Changes to a minibinder against a metallo-beta-lactamase domain-containing protein

Target, a metallo-beta-lactamase domain-containing protein: MDLSSERDAIETFILASGSTGNSLFIETENKKLLVDAGLSGKKITSLLAEVGRKPEELDAILVTHEHRDHIHGVGVMARKYKLDVYANEQTWAAMDPLIGTVAVEQKHIFDMGKVLTFGDMDIESFGVSHDAAAPQFYRFYKDNRSFVMLTDTGYCSDHIRGTIKDADAYLIESNHELEILRMGLIHGA

Starting binder: MKFVVKKGIVLLIVVEDDEINAVAVDIETKKAYKYKFEGKKLVENDNIPEEFLEVALLLAELRKNQ

The two are predicted to dock like this:
Amino acid sequence: MDLSSERDAIETFILASGSTGNSLFIETENKKLLVDAGLSGKKITSLLAEVGRKPEELDAILVTHEHRDHIHGVGVMARKYKLDVYANEQTWAAMDPLIGTVAVEQKHIFDMGKVLTFGDMDIESFGVSHDAAAPQFYRFYKDNRSFVMLTDTGYCSDHIRGTIKDADAYLIESNHELEILRMGLIHGA
Amino acid sequence: MKFVVKKGIVLLIVVEDDEINAVAVDIETKKAYKYKFEGKKLVENDNIPEEFLEVALLLAELRKNQ
């Protein structure tokens, strides 16, 4: 089966994953975005080039949470390429002092439980409320199909499982997150 | 690694310790395809943990019922 090509789909590229940095590149016919930019702007540019893309093509950055391995390059990329940056209010409060100056018109609050229409995609944010800087997950919808990423939180409640059980693609960081999902699926939503 | 959201397929990708493993399940037939990412290539992986396959099959069943 060819997992790398589909004409009318959401195309997803894992640029980097792991403790040294995380960044996901997502594109459709109409929009191109990063989810997190956890490496230097130079390294992210290099990784995009490896998949035949340029940072000038990007429309936005979505941020899951404010750990350095998710935001390292956010400020530089936003300033250099004039990118809109989306995060929930708690993440912005934590991230803003760490990333340097970003123009106020580029800063967008995208809180949990909301849906953002982004060109030919709808993007839903969701997560759990626990500490002052609450990480959030994203689900991307196009043409009655959806993709969910669950990254590096170590936590997936029964509430989140009910929200994501009918997606078409899942990106999960950690066998621990997978086991939590497995148990929820077996024992019901 | 590049992947796409395909019609009729449930795709589960699990990333751990710089390993990327994937299970794709045809929703109608429940046929499963098991892969890992080696360098820049996606290759067949018969050593995928059984839990990954179990989760992918459960997700495919839920998706079929939509």
């Amino acid at each position: 089966m060819d997992l790398s090509s589909e004409r009318d789909a959401i195309e997803t590229f894992i640029l980097a994953s792991g403790s040294t940095g995380n960044s996901l590149f997502i594109e459709t016919e109409n929009k191109k975005l990063l989810v997190d930019a956890g490496l230097s702007g130079k390294k992210i540019t290099s990784l995009l080039a490896e998949v035949g893309r340029k940072p000038e093509e990007l429309d936005a950055i979505l941020v899951t949470h404010e750990h350095r391995d998710h935001i390292h390059g956010v400020g530089v990329m936003a300033r250099k390429y004039k990118l809109d940056v989306y995060a929930n209010e708690q993440t912005w409060a934590a991230m803003d002092p760490l990333i340097g100056t970003v123009a106020v018109e580029q800063k967008h609050i995208f809180d949990m439980g909301k849906v953002l229409t982004f060109g030919d995609m709808d993007i839903e944010s969701f997560g759990v409320s626990h500490d002052a800087a609450a990480p959030q997950f994203y689900r991307f919808y196009k043409d009655n199909r959806s993709f969910v990423m669950l990254t590096d939180t170590g936590y997936c409640s029964d509430h989140i499982r009910g929200t994501i059980k009918d997606a078409d693609a899942y990106l999960i960081e950690s066998n621990h997150e997978l086991e939590i999902l497995r148990m929820g699926l077996i024992h019901g939503a | 690694m590049k992947f796409v959201v395909k019609k009729g397929i449930v795709l589960l990708i699990v990333v751990e310790d710089d390993e990327i493993n994937a299970v794709a399940v045809d929703i109608e037939t429940k046929k499963a395809y098991k892969y890992k990412f080696e360098g820049k290539k996606l290759v067949e992986n018969d050593n995928i943990p059984e839990e990954f396959l179990e989760v992918a099959l459960l997700l495919a069943e839920l998706r079929k019922n939509q």

All structures and binding effects here were predicted by a model, and experiments might show otherwise.

1. Lys7Arg + Glu54Ala + Leu59Ala + Arg63Trp scored far below the starting design. The mutant could not be placed reliably, leaving its contacts unknown. The changes removed the charges that had paired binder Glu54 with target Arg182 and binder Arg63 with target Asp168, along with the leucine that had rested against target Tyr170 and Leu185.

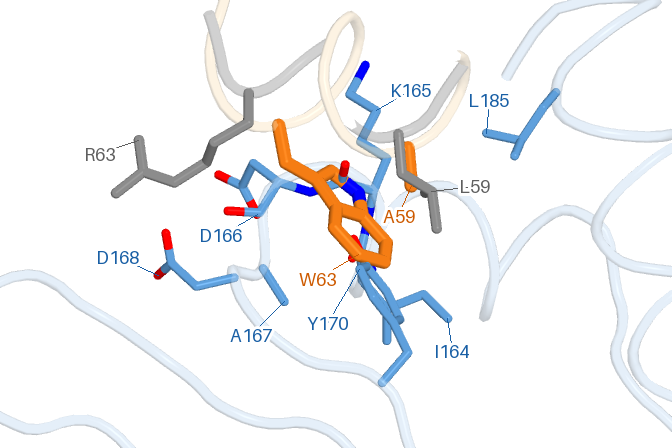
Arg63Trp and Leu59Ala overlaid on the earlier pose, with old side chains gray, new ones orange, and target residues including Asp168, Tyr170 and Leu185 blue. The close-ups each come from a single predicted structure, whose polar contacts are dashed; only those that persist from model to model count as bonds in the text.

2. Val15Ile + Glu51Lys scored about level with the start and was not kept. Binder Ile15 retained the backbone hydrogen bonds to target Ile172 and Ser174, and its larger side chain reached target Ile14 and Leu171. Binder Lys51 gained a hydrogen bond to target Asn175, but bonds lost elsewhere may have offset these additions.

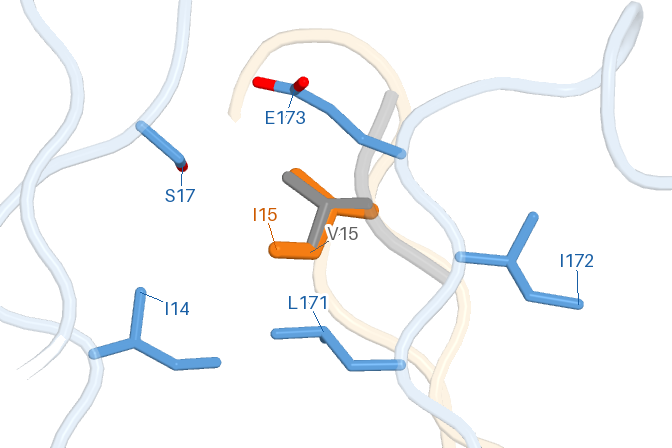
Val15Ile with target Ile14, Leu171 and Glu173.

3. With Met1Val + Leu59Val, the modelled interface deteriorated from the start. Binder Val1 kept its backbone bond to target Ile14 but no longer packed against it. Binder Val59 still touched target Tyr170 and Leu185, though the shorter side chain may have filled that hydrophobic patch less well.

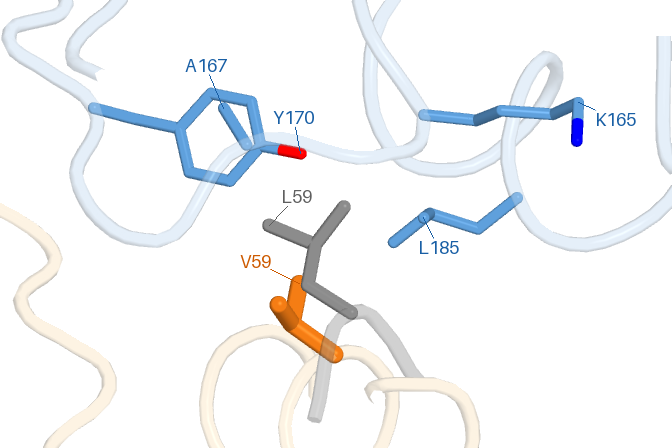
Leu59Val with target Tyr170 and Leu185.

4. Met1Ser + Lys2Asn + Glu16Gln + Leu59Val underperformed the start in silico. The binder's neutral Asn2 stayed against target Phe13 but lacked lysine's salt bridge to target Glu11 and hydrogen bond to target Ser4. Binder Ser1 and Gln16 kept their hydrogen bonds. The recurrence of Leu59Val cast suspicion on it without isolating it.

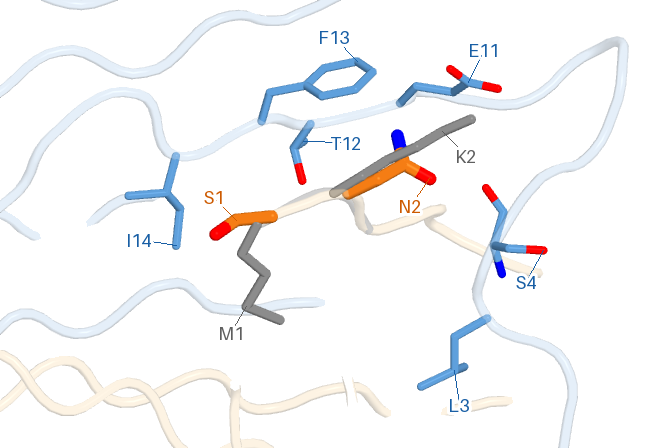
Lys2Asn and Met1Ser with target Ser4, Glu11, Phe13 and Ile14.

5. Val4Tyr + Val10Tyr + Ile13Glu + Val14Leu was far inferior to the start by the score. No dependable binding arrangement emerged. All the changes lay in the two binder strands that paired with the target's backbone. Binder Ile13 had lain against target Leu171, a nonpolar neighbor that would probably suit glutamate poorly.

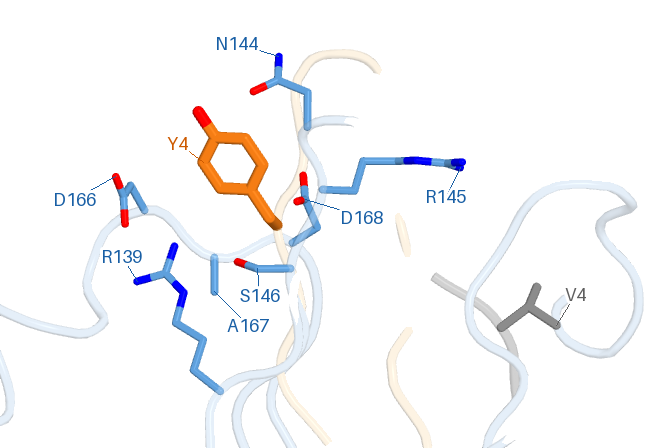
Val4Tyr overlaid on the earlier pose, with target Asn144, Arg145 and Asp168.

6. Phe3Tyr + Val14Phe + Asp18Ser + Leu58Gln was predicted to destabilize the starting complex greatly. Binder Gln58 lost leucine's contact with target Leu185, and binder Phe14 touched target Ile172 instead of Leu178, suggesting poorer coverage of that target helix. Binder Tyr3 kept its neighbors, target Thr12, Ile14 and Phe147, but brought a hydroxyl into mostly nonpolar surroundings. Binder position 18 made no lasting contact in either form.

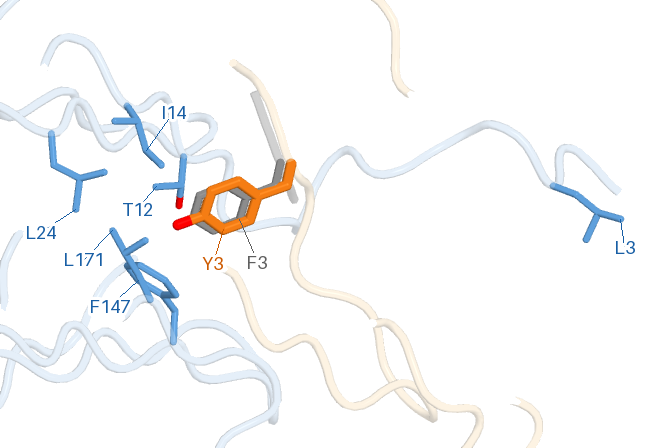
Phe3Tyr with target Thr12, Ile14 and Phe147.

7. Met1Pro + Lys2His + Lys7Leu + Glu38Lys improved the modelled interface and became the best design so far. Binder Leu7 lay against target Asn144 as well as Arg145, and removing a positive charge beside that arginine plausibly helped. Binder His2 replaced the salt bridge to target Glu11 with a hydrogen bond, while binder Pro1 preserved the backbone bond to target Ile14. Binder position 38 still had no consistent partner. No single change could be credited.

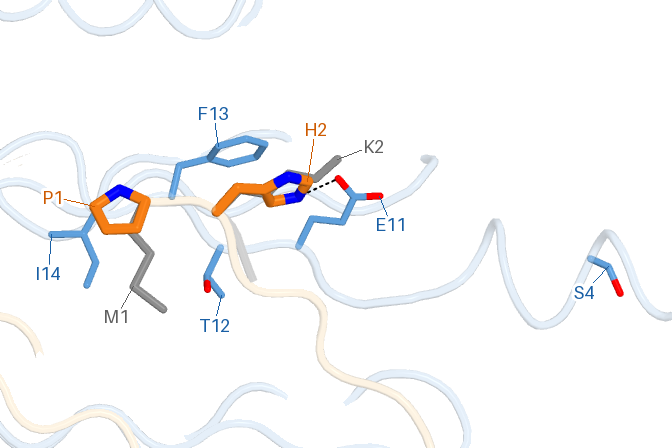
Lys2His and Met1Pro with target Glu11, Phe13 and Ile14.

8. Leu7Phe + Asp17Glu + Leu59Ala + Gln66Thr scored far below mutant 7. The binder shifted, with its bulky Phe7 against target Ile10, Arg145, Ser146 and Asp168, and its Pro1 no longer bonded to target Ile14. Binder Ala59 hardly reached target Tyr170 and Leu185, while binder positions 17 and 66 let go of target Ser17 and Asp166, respectively.

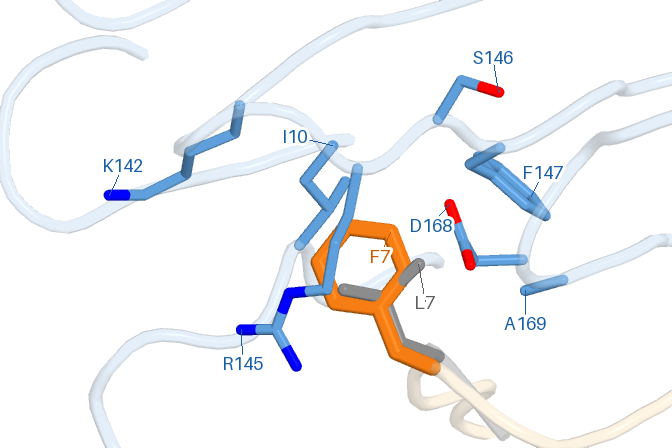
Leu7Phe with target Ile10, Arg145, Ser146 and Asp168, the earlier binder overlaid on the new pose.

9. Lys6Arg + Ile9Ala + Val15Ile + Lys40Gly left the score essentially unchanged, so mutant 7 stayed. Binder Arg6 formed a salt bridge with target Glu6, perhaps compensating for the one between binder Lys40 and target Glu50 that was lost. Binder Ile15 again reached target Ile14 without evident benefit, and binder position 9 remained peripheral.

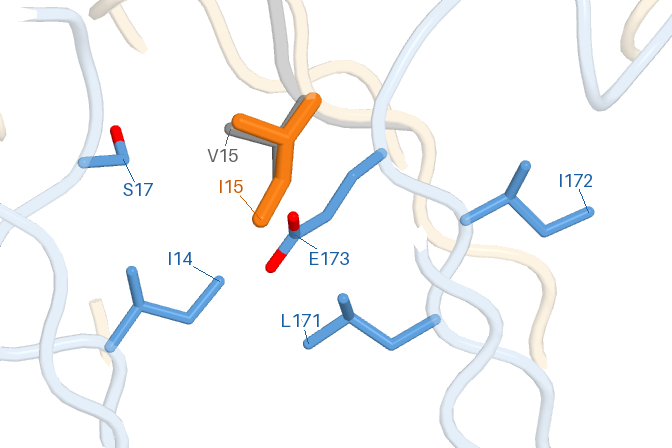
Val15Ile with target Ile14, Leu171 and Ile172.

10. Val5Phe + Ile13Phe + Phe52Val + Glu54Tyr was inferior to mutant 7 by the score. Binder Phe5 extended to target Ser146 and Asp168, while binder Phe13 kept isoleucine's contacts. In the binder helix, Val52 lost touch with target Asn175, and Tyr54 met target Arg182 without a salt bridge. These losses, or crowding by the new rings, may have outweighed the extra packing.

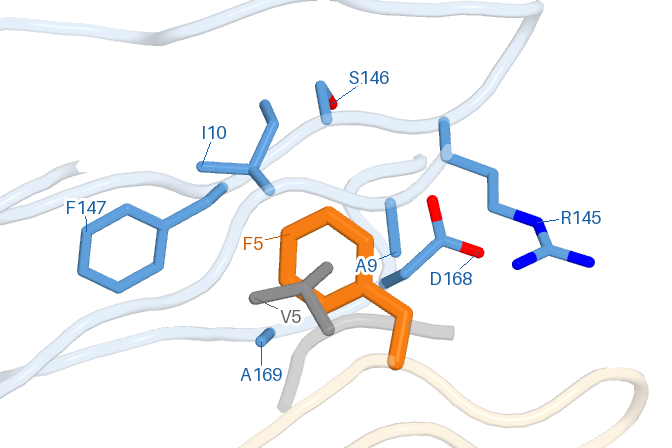
Val5Phe with target Ile10, Arg145, Phe147 and Ala169.

11. Lys40Tyr + Leu58Ile roughly matched mutant 7 in silico and was not carried forward. Binder Tyr40 traded the salt bridge with target Glu50 for a hydrogen bond to the backbone of target Ile14 and contact with target Val51. Binder Ile58 remained against target Leu185, as expected of a conservative hydrophobic swap.

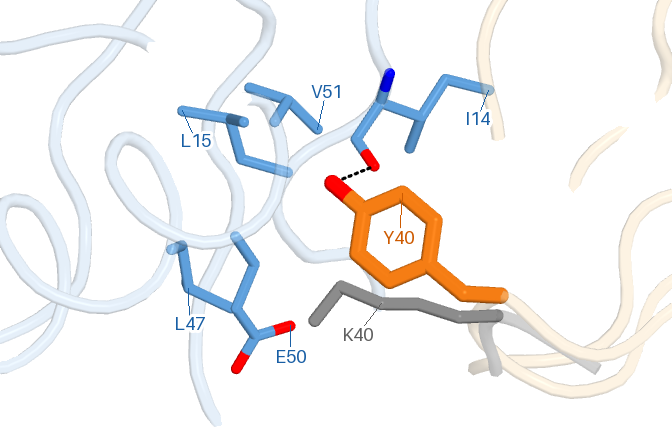
Lys40Tyr with target Ile14, Glu50 and Val51.

12. Val4Thr + Glu54Arg outperformed mutant 7 in silico and became the best design so far. Binder Val4 had only grazed the target, whereas threonine, similar in shape but bearing a hydroxyl, hydrogen-bonded to target Glu11. Binder Arg54 gave up the salt bridge to target Arg182 and found no stable partner. Elsewhere, binder Leu62 reached target Leu185, and binder Glu51 no longer sat near the like-charged target Glu179. Either change could have produced the gain.

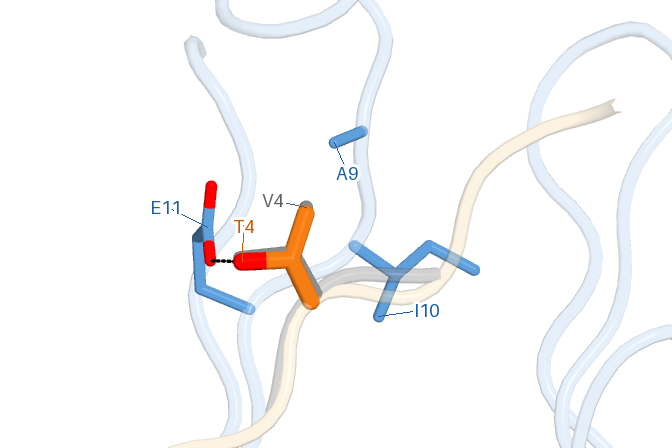
Val4Thr with target Ala9, Ile10 and Glu11.

13. With Phe3Thr + Leu7Asp + Leu11Ile + Ile20Gln, the modelled interface deteriorated sharply from mutant 12. Binder Asp7 still touched target Arg145 but put a negative charge near target Asp168, a likely repulsion. Binder Gln20 largely lost isoleucine's hydrophobic contact with target Ile14. Binder Thr3 and Ile11 kept their backbone bonds, so strand pairing alone seemed insufficient.

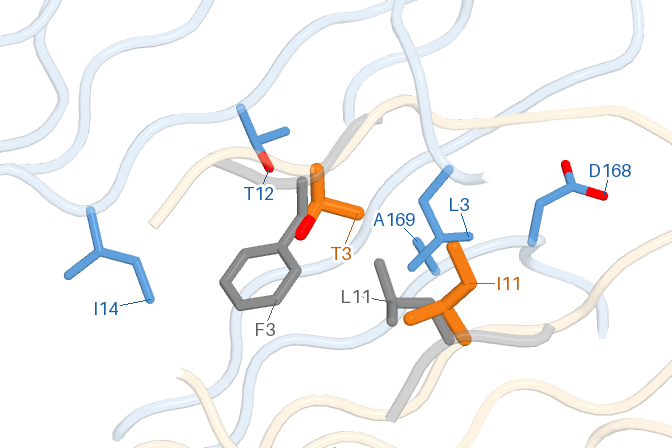
Leu11Ile and Phe3Thr with target Thr12, Ile14, Asp168 and Ala169.

14. Val10Lys + Leu62Gln was predicted to destabilize the complex relative to mutant 12. Binder Lys10 gained a hydrogen bond to the backbone of target Ala167, while binder Gln62 touched target Asp166 instead of Leu185. Binder Arg63 lost its links to target Asn144 and Asp168, suggesting that the new polar side chains disturbed an existing network.

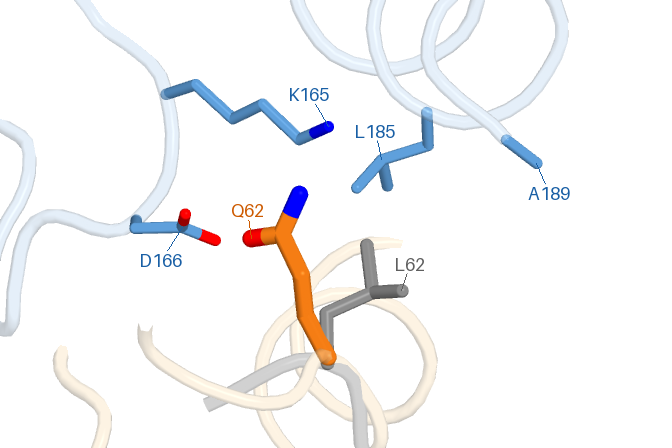
Leu62Gln with target Asp166 and Leu185.

15. Phe3Leu + Leu7Asp + Val10Thr + Val15Phe scored far below mutant 12. Binder Phe15 spread across target Ser17, Thr151, Leu171, Ile172 and Glu173, while binder Leu3 kept its backbone pairing and Thr10 stayed marginal. Binder Asp7 again approached target Asp168. Repulsion was a plausible cause, although both mutants carrying Asp7 had also lost Phe3.

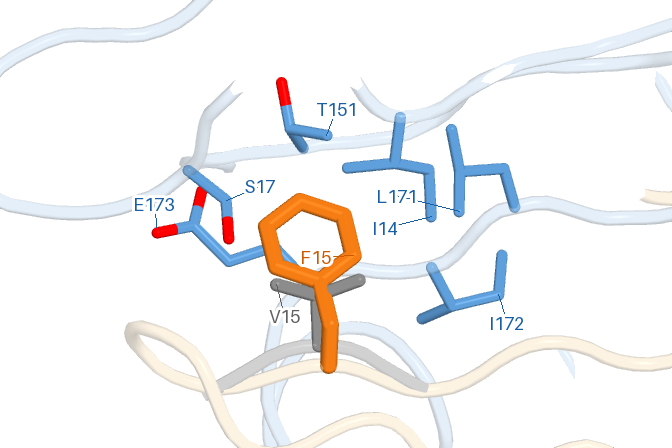
Val15Phe with target Ser17, Thr151, Leu171 and Glu173.

The best design overall was mutant 12, which carried Met1Pro + Lys2His + Val4Thr + Lys7Leu + Glu38Lys + Glu54Arg. It scored above the start, and its interface was predicted with confidence.

Final binder: PHFTVKLGIVLLIVVEDDEINAVAVDIETKKAYKYKFKGKKLVENDNIPEEFLRVALLLAELRKNQ

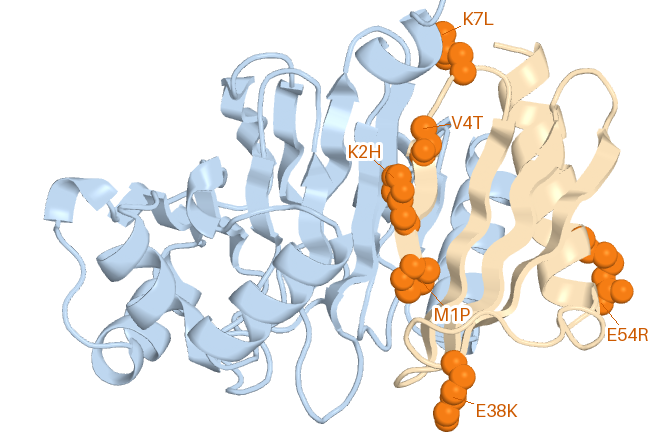
The final complex, with the target pale blue, the binder pale orange and side chains differing from the start as orange spheres.

The predictions favored two binder strands paired with the target's backbone: positions 1, 3 and 5 with target Ile14, Thr12 and Ile10, and positions 11, 13 and 15 with target Asp168, Tyr170 and Ile172. Side-chain preferences were less certain, because changes always came in groups. The favored binder had hydrogen-bonding residues at 2 and 4 facing target Glu11, phenylalanine at 3, aliphatic residues at 5 and 11 through 15, and leucine at 7 beside target Arg145. Its helix covered target Leu178 with hydrophobic residues at 52 and 55, and target Leu185 with those at 58, 59 and 62, while its Arg63 paired with target Asp168. Salt bridges from binder positions 40 and 54 appeared dispensable.

The predictions disfavored binders that shortened Leu59, replaced Phe3, placed aspartate at 7, or put glutamine at the hydrophobic positions 20, 58 or 62. New aromatic rings on the pairing strands sometimes added contacts, but every mutant carrying one underperformed in silico.